Researcher: The target is a transcriptional regulator from Eubacteriales: MAECKCISEQPRIFKKDVDLLGSDKLNKMSSVANALSDPIRLQILYLLKQHEDICTCEFQELLDLSQSKVSYHLKILLDAGLINREVIANWRHYSLIDKNILEKIEKLMS

The starting binder is a nanobody, numbered sequentially along its chain: QVQLQESGGGLVQPGGSLRLSCAASGSSRSVRHMGWYRQAPGKQRELVAAISDLLVPQYADSVKGRFTISRDNAKNTVYLQMNSLKPEDTAVYYCTALYNGEKNDYWGQGTQVTVSS

Here is the predicted structure of the unmutated complex.
């Protein structure tokens, strides 16, 4: 098996130190990207853009999903810091942290 | 200043039907959730049914298939159609409303529903 070798007549010299992202920041970015990589979760964000808040039962009805499936997706969005959860009276409500999140995603596509 | 006016309670035989109504007034804010709780003597108050301003209902398991909740957003009025009533449905039924932008429900005075032969 032939070896792949990087051969250069002159070595590359960096005028500035090469920098890498910290692991905490990299893990946070990865968590956010993962949360956004599912059509159901994008639809949840879209519903939350249209309404100030939405409760769990409303997601079940609007998306035609079981409670467990709704809860699964909401937890991923919560853990990524993309939505808030608040108990108001006896109702569990979810809302967007960044109301412009979908516009930001759309800009990636243009 | 917010008032919830309940009506439609009464005495009915097992298997009978009643329709409860509740109108919310006294605020210019829209109503996010409206619903009904009930409390039998010696029991804890429990949710019976609720409906959001998106017209999405929810029901306690004990009433699914027998009770139907609906609302008229223009009138801020919620309705509970109670069919196939059982003695265990006997309770005081309280209307509730949660207004947009508020942290606490408003509660009506309650209406008695008695299911007895």
């Amino acid at each position: 098996m032939a070896e792949c070798k990087c051969i250069s007549e002159q070595p590359r010299i960096f005028k500035k130190d090469v920098d890498l992202l910290g692991s905490d920041k990299l893990n946070k970015m990865s968590s956010v990207a993962n949360a956004l990589s599912d059509p159901i979760r994008l639809q949840i964000l879209y519903l939350l853009k249209q309404h100030e808040d939405i409760c769990t039962c409303e997601f079940q009805e609007l998306l035609d999903l079981s409670q467990s499936k709704v809860s699964y997706h909401l937890k991923i969005l919560l853990d990524a810091g993309l939505i808030n959860r608040e108990v108001i009276a006896n109702w569990r409500h979810y809302s967007l942290i960044d109301k412009n999140i979908l516009e930001k995603i759309e800009k990636l596509m243009s | 200043q917010v008032q919830l006016q309940e009506s439609g309670g009464g005495l009915v035989q097992p298997g009978g039907s009643l329709r409860l109504s509740c109108a919310a007034s006294g605020s210019s804010r829209s109503v996010r959730h409206m619903g009904w709780y009930r409390q039998a003597p010696g029991k804890q108050r429990e949710l019976v049914a609720a409906i959001s301003d998106l017209l999405v209902p929810q029901y306690a398991d004990s009433v699914k298939g027998r009770f139907t909740i609906s609302r008229d957003n223009a009138k801020n009025t919620v309705y509970l159609q109670m069919n196939s009533l059982k003695p265990e449905d006997t309770a005081v039924y309280y209307c509730t409303a949660l207004y947009n932008g508020e942290k606490n429900d408003y509660w009506g005075q309650g209406t008695q529903v008695t299911v007895s032969s």

Where does it sit?

Modeller: Across an acidic patch, including target D53 and E58, and a stretch bearing target I88, N90, W91 and H93. Binder CDR1 and CDR2 reach both areas, CDR3 touches I88, and framework Y37 hydrogen-bonds to N90. Every structure and outcome here is a computer prediction, with nothing measured.

Researcher: Is the target predicted to be bound less tightly after L98K?

Modeller: Yes, much less tightly. Binder L98 in CDR3 rests against target I88, and with lysine no reliable complex emerges. A charge probably suits this hydrophobic spot poorly.

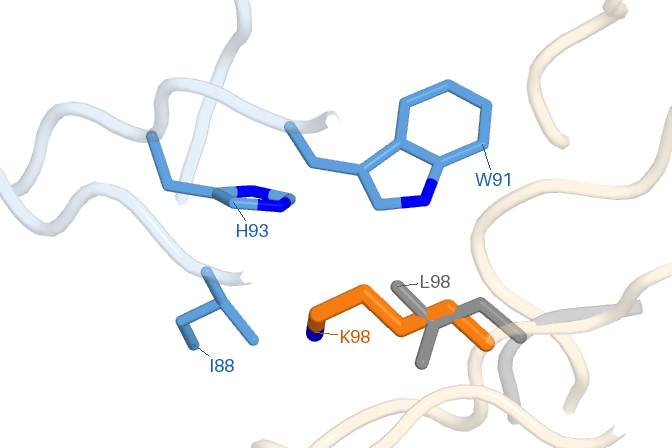
L98K near target I88, W91 and H93, with the old side chain gray, the new orange and target residues blue. In every panel, a dashed line is a polar contact in that particular model; the text counts only contacts that most of the models share.

Researcher: Evaluate the effect of N100R on affinity.

Modeller: Predicted affinity increases. The CDR3 asparagine has no lasting contact, whereas the longer, positive arginine forms salt bridges with target E52 and D53. Binder R32 stops packing against target H93, but this variant becomes the current lead.

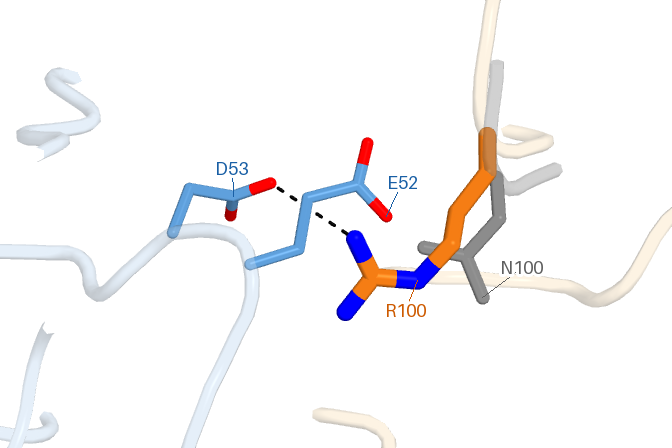
N100R with target E52 and D53.

Researcher: What happens to binding in the V31I/H33F/Q58E/R100K variant?

Modeller: It likely goes down sharply. In CDR1, phenylalanine 33 lies against target C55, W91 and H93 but loses histidine's hydrogen bond to H93. Glutamate at CDR2 position 58 largely gives up target C57 and W91, and lysine 100 loses both salt bridges. Position 31 stays out of contact. Any of these losses could contribute.

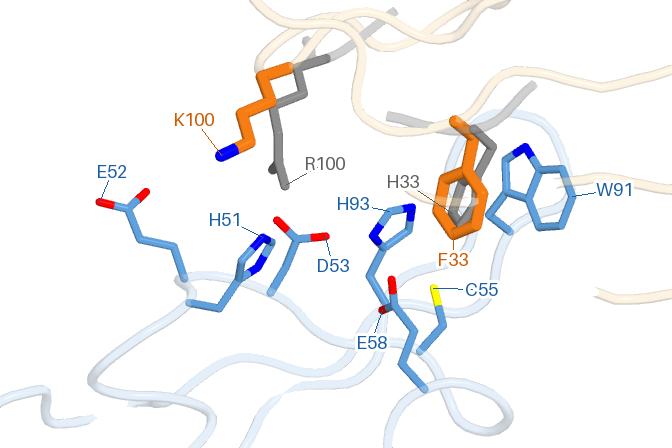
H33F and R100K with target residues including E52, D53, W91 and H93.

Researcher: Rate S28I as positive, negative or null for predicted affinity.

Modeller: Null, most likely. Neither side chain at this CDR1 position engages the target, so the current lead keeps serine.

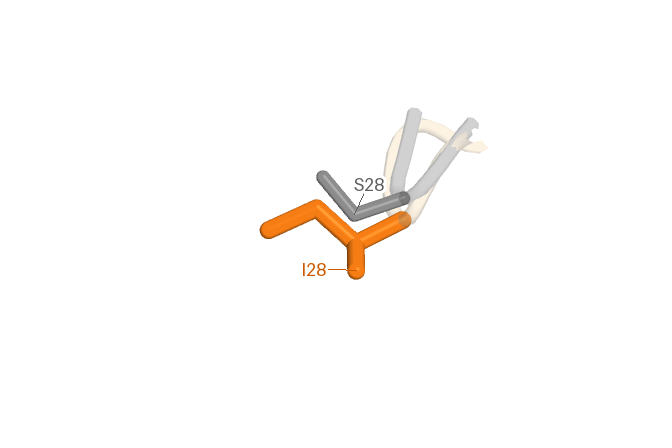
S28I, with no target residue near enough to draw.

Researcher: Is R32Q/Q58F harmful or helpful to the complex?

Modeller: Very harmful, by prediction, with no dependable placement. Binder R32 normally forms salt bridges with target D53 and E58 and hydrogen-bonds to that aspartate's backbone. Glutamine lacks the charge, though putting a bulky ring where binder Q58 meets target C57 and W91 may also hurt.

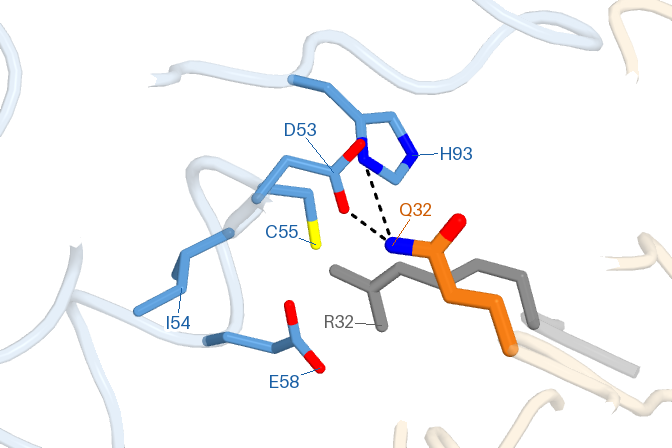
R32Q with target D53, E58 and their neighbours.

Researcher: How would binding shift with R32F/L54T/E102D/D105V?

Modeller: It would likely weaken greatly, and the pose becomes uncertain. Phenylalanine cannot make R32's salt bridges, and threonine shortens the CDR2 side chain lying against target E58. CDR3 residues E102 and D105 only graze the target beforehand. I suspect position 32, but it is not isolated here.

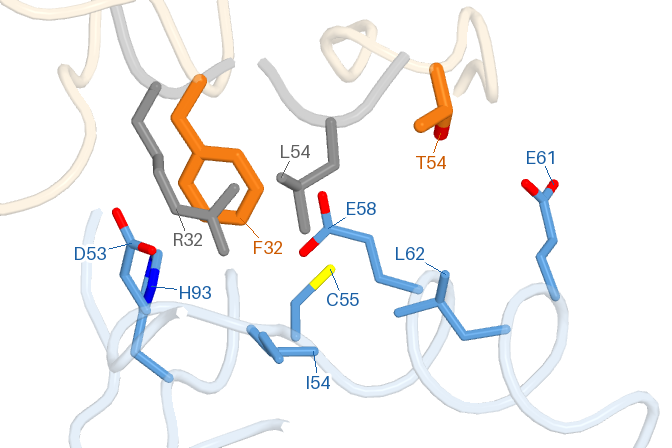
R32F and L54T with target residues including D53, E58 and E61.

Researcher: Is the target predicted to be bound less tightly after S52G/L54R/V56I/N104D?

Modeller: Yes, less tightly. In CDR2, glycine removes S52's hydrogen bond and packing with target E58. Arginine 54 gains salt bridges to target D53 and E58, isoleucine 56 keeps valine's contacts with target E58 and E61, and CDR3 position 104 stays marginal. Losing the serine may outweigh the new charge pairs.

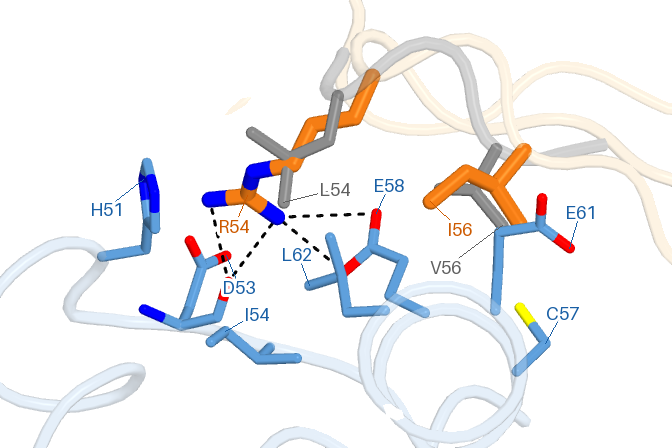
L54R and V56I with target residues including D53, E58 and E61.

Researcher: Evaluate the effect of S52K on affinity.

Modeller: Predicted affinity decreases steeply, leaving no trustworthy pose. Although target E58 is acidic, a long lysine probably cannot fit where the small serine hydrogen-bonds to it.

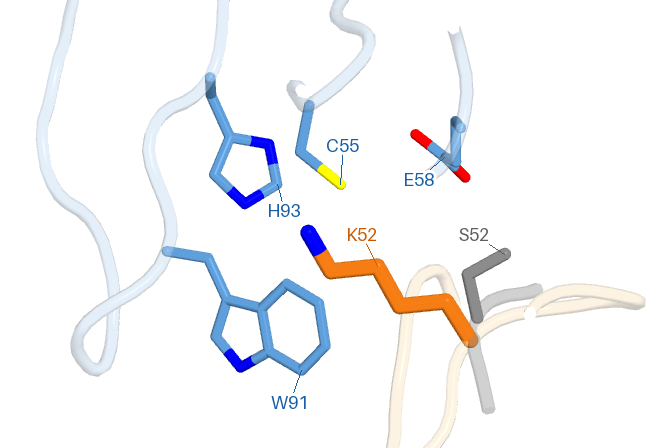
S52K with target C55, E58, W91 and H93.

Researcher: What happens to binding in the R32K variant?

Modeller: It likely falls a long way, with no convincing complex. The charge is retained, so arginine's shape seems to matter: its broad guanidinium group can engage target D53, its backbone and E58 together, which lysine's single amine would struggle to do.

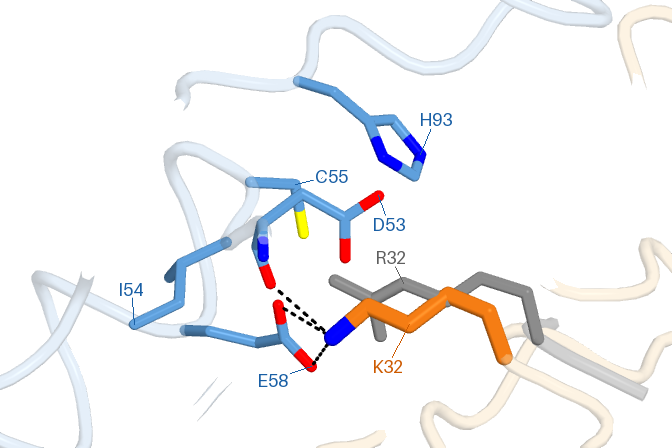
R32K with target D53, E58 and nearby residues.

Researcher: Rate N104R/D105L for predicted affinity.

Modeller: Positive, most likely, and it becomes the current lead. In CDR3, leucine 105 settles against target A89 and W91, which aspartate only brushes. Position 104 shifts from skimming target A89 to skimming I88, and binder Q58 gains a hydrogen bond to W91. The nonpolar packing may help, as may a more positive binder at an acidic site.

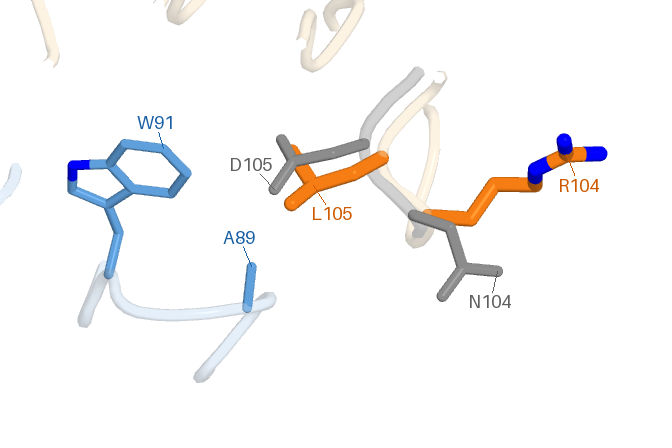
N104R and D105L with target A89 and W91.

Researcher: Is H33R/A50V harmful or helpful?

Modeller: Harmful, in the prediction. Arginine 33 keeps histidine's contacts with target W91 and H93 and adds a hydrogen bond to target I88's backbone. Valine at CDR2 position 50 meets W91 as alanine does. However, binder Y37 loses its bond to target N90, and binder L105 leaves W91. The larger side chains perhaps displace this part of the interface.

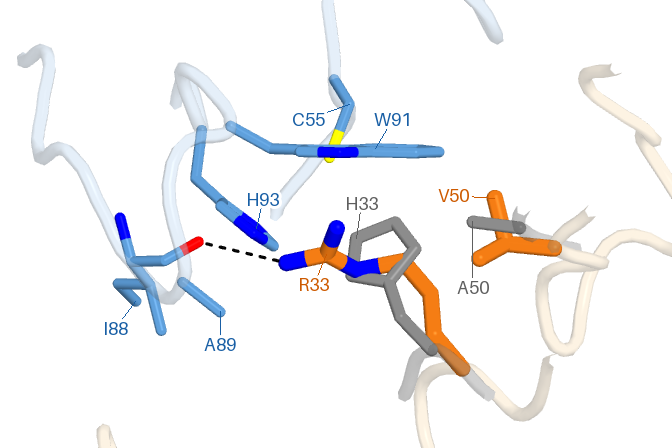
H33R and A50V with target residues including I88, W91 and H93.

Researcher: How would binding shift with R29S?

Modeller: It would probably not shift. Neither residue at this CDR1 position holds a target contact, and the current lead is unchanged.

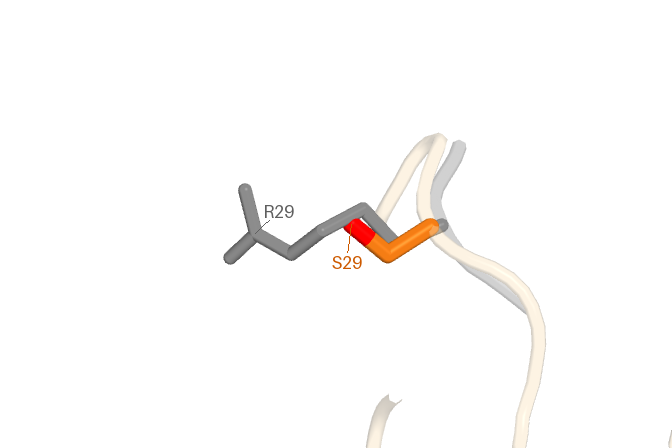
R29S, with no target residue within drawing range.

Researcher: Is the target predicted to be bound less tightly after R100N?

Modeller: Yes, less tightly. Restoring asparagine removes the salt bridges to target E52 and D53. Binder R32 and H33 gain packing against target H93, apparently too little to compensate.

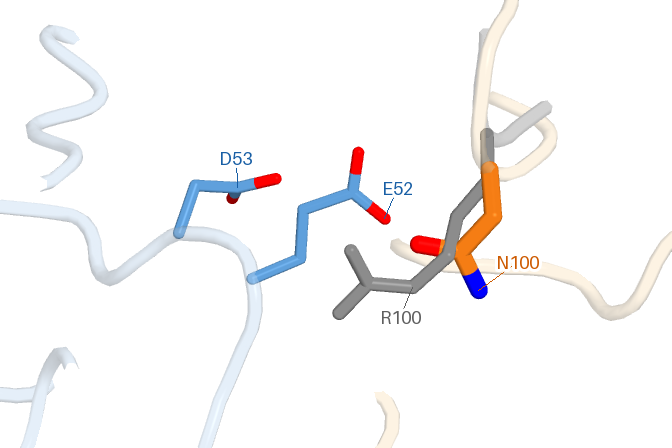
R100N with target E52 and D53.

Researcher: Evaluate the effect of S28I/V31I/L55G/G101R on affinity.

Modeller: Predicted affinity increases, making this the current lead. These positions, spread over all three CDRs, have no stable target contact before or after, so the effect seems indirect. Binder K103 now packs against target E86 and I88, and binder Y37 against N90, while binder L105 loses W91. The loops may have resettled, but no single substitution can be credited.

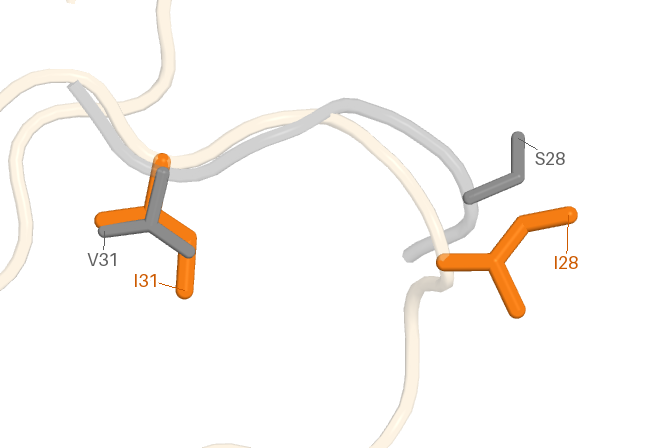
S28I and V31I, with no target residue close enough to show.

Researcher: What happens to binding in the D53Y/L54H variant?

Modeller: It likely goes down. Tyrosine removes an unfavorable charge pairing between binder D53 and target E58 but makes little contact itself. Histidine 54 mostly loses leucine's packing against target H51 and E58. That loss may dominate, despite added packing by binder R32, H33 and V56.

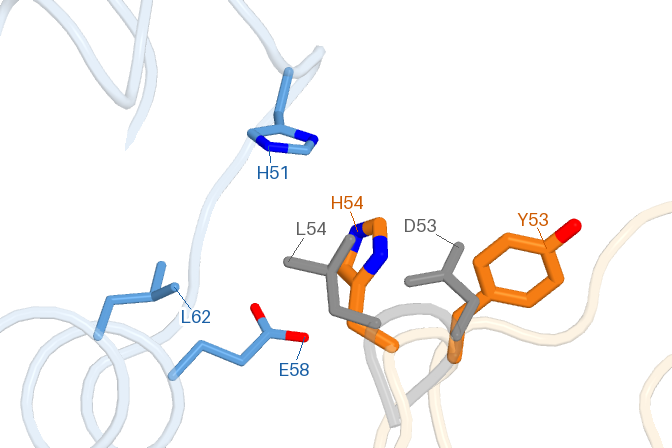
D53Y and L54H with target H51, E58 and L62.

Researcher: Rate R32E/H33N/S52T/D53S for predicted affinity.

Modeller: Strongly negative, most likely, with no credible pose. Glutamate 32 would face the target acids that arginine pairs with, a plausible cause. The hydrogen-bonding binder residues H33 and S52 change too, and any relief from neutralizing binder D53 is hidden.

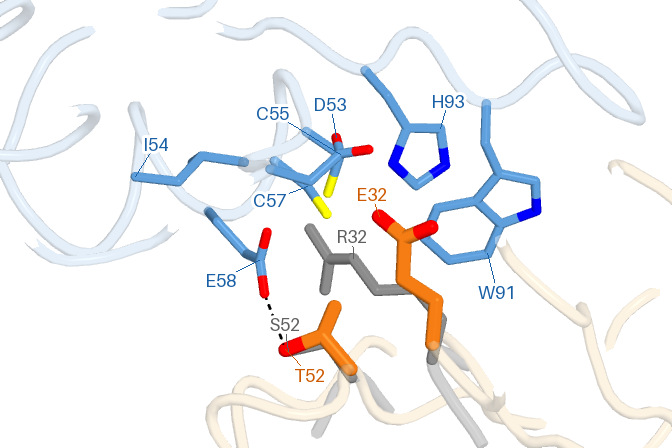
R32E and S52T with target residues including D53, E58 and H93.

Researcher: Is L98D harmful or helpful?

Modeller: Very harmful, as modelled. Aspartate trades leucine's packing on target I88 and W91 for contact with A89 and a hydrogen bond to W91. Binder H33 loses its bond to target H93, and binder Y37 lets go of N90. Binder R101 gains a salt bridge to target E52, and binder R32 packs against H93, yet these seem a poor exchange. With lysine also disfavored, this position appears to need a nonpolar residue.

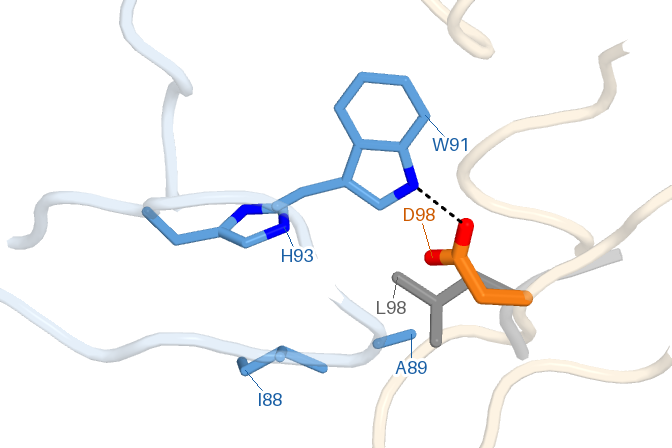
L98D with target I88, A89, W91 and H93.

Researcher: Which design is best overall?

Modeller: The one carrying S28I/V31I/L55G/N100R/G101R/N104R/D105L, predicted to bind far better than the start, with a confidently modelled interface: QVQLQESGGGLVQPGGSLRLSCAASGSIRSIRHMGWYRQAPGKQRELVAAISDLGVPQYADSVKGRFTISRDNAKNTVYLQMNSLKPEDTAVYYCTALYRREKRLYWGQGTQVTVSS

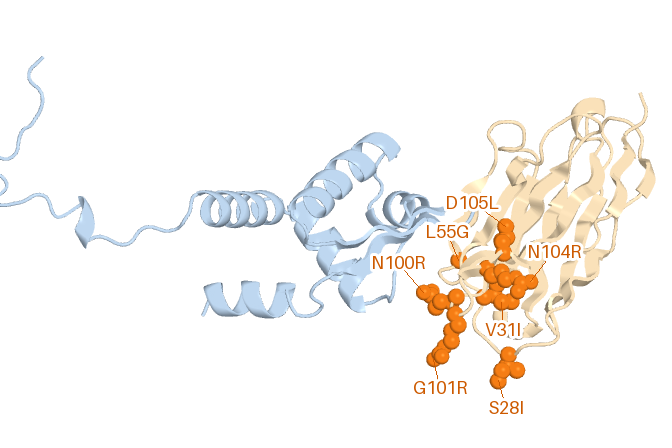
The final complex, with the target pale blue, the binder pale orange and side chains that differ from the start as orange spheres.

Researcher: What does this target want from a binder?

Modeller: At the acidic patch, the predictions favor arginine at binder position 32, facing target D53 and E58, and at 100, facing target E52 and D53. They also favor a small hydrogen-bonding serine at 52 against target E58.

On the other side, they favor leucine at 98 against target I88 and W91. The best design also holds W91 with binder H33, A50 and Q58, and bonds to target H93 and N90 through binder H33 and Y37. Binder L54, V56, K103 and L105 add packing, and K103 pairs with target E86, though none of these supporting roles is isolated.

The predictions argue against replacing R32, even with lysine, putting a long side chain at 52 or placing either charge at 98. Enlarging 33 and 50 together also looks unfavorable. Positive charge appears useful only where the side chain fits.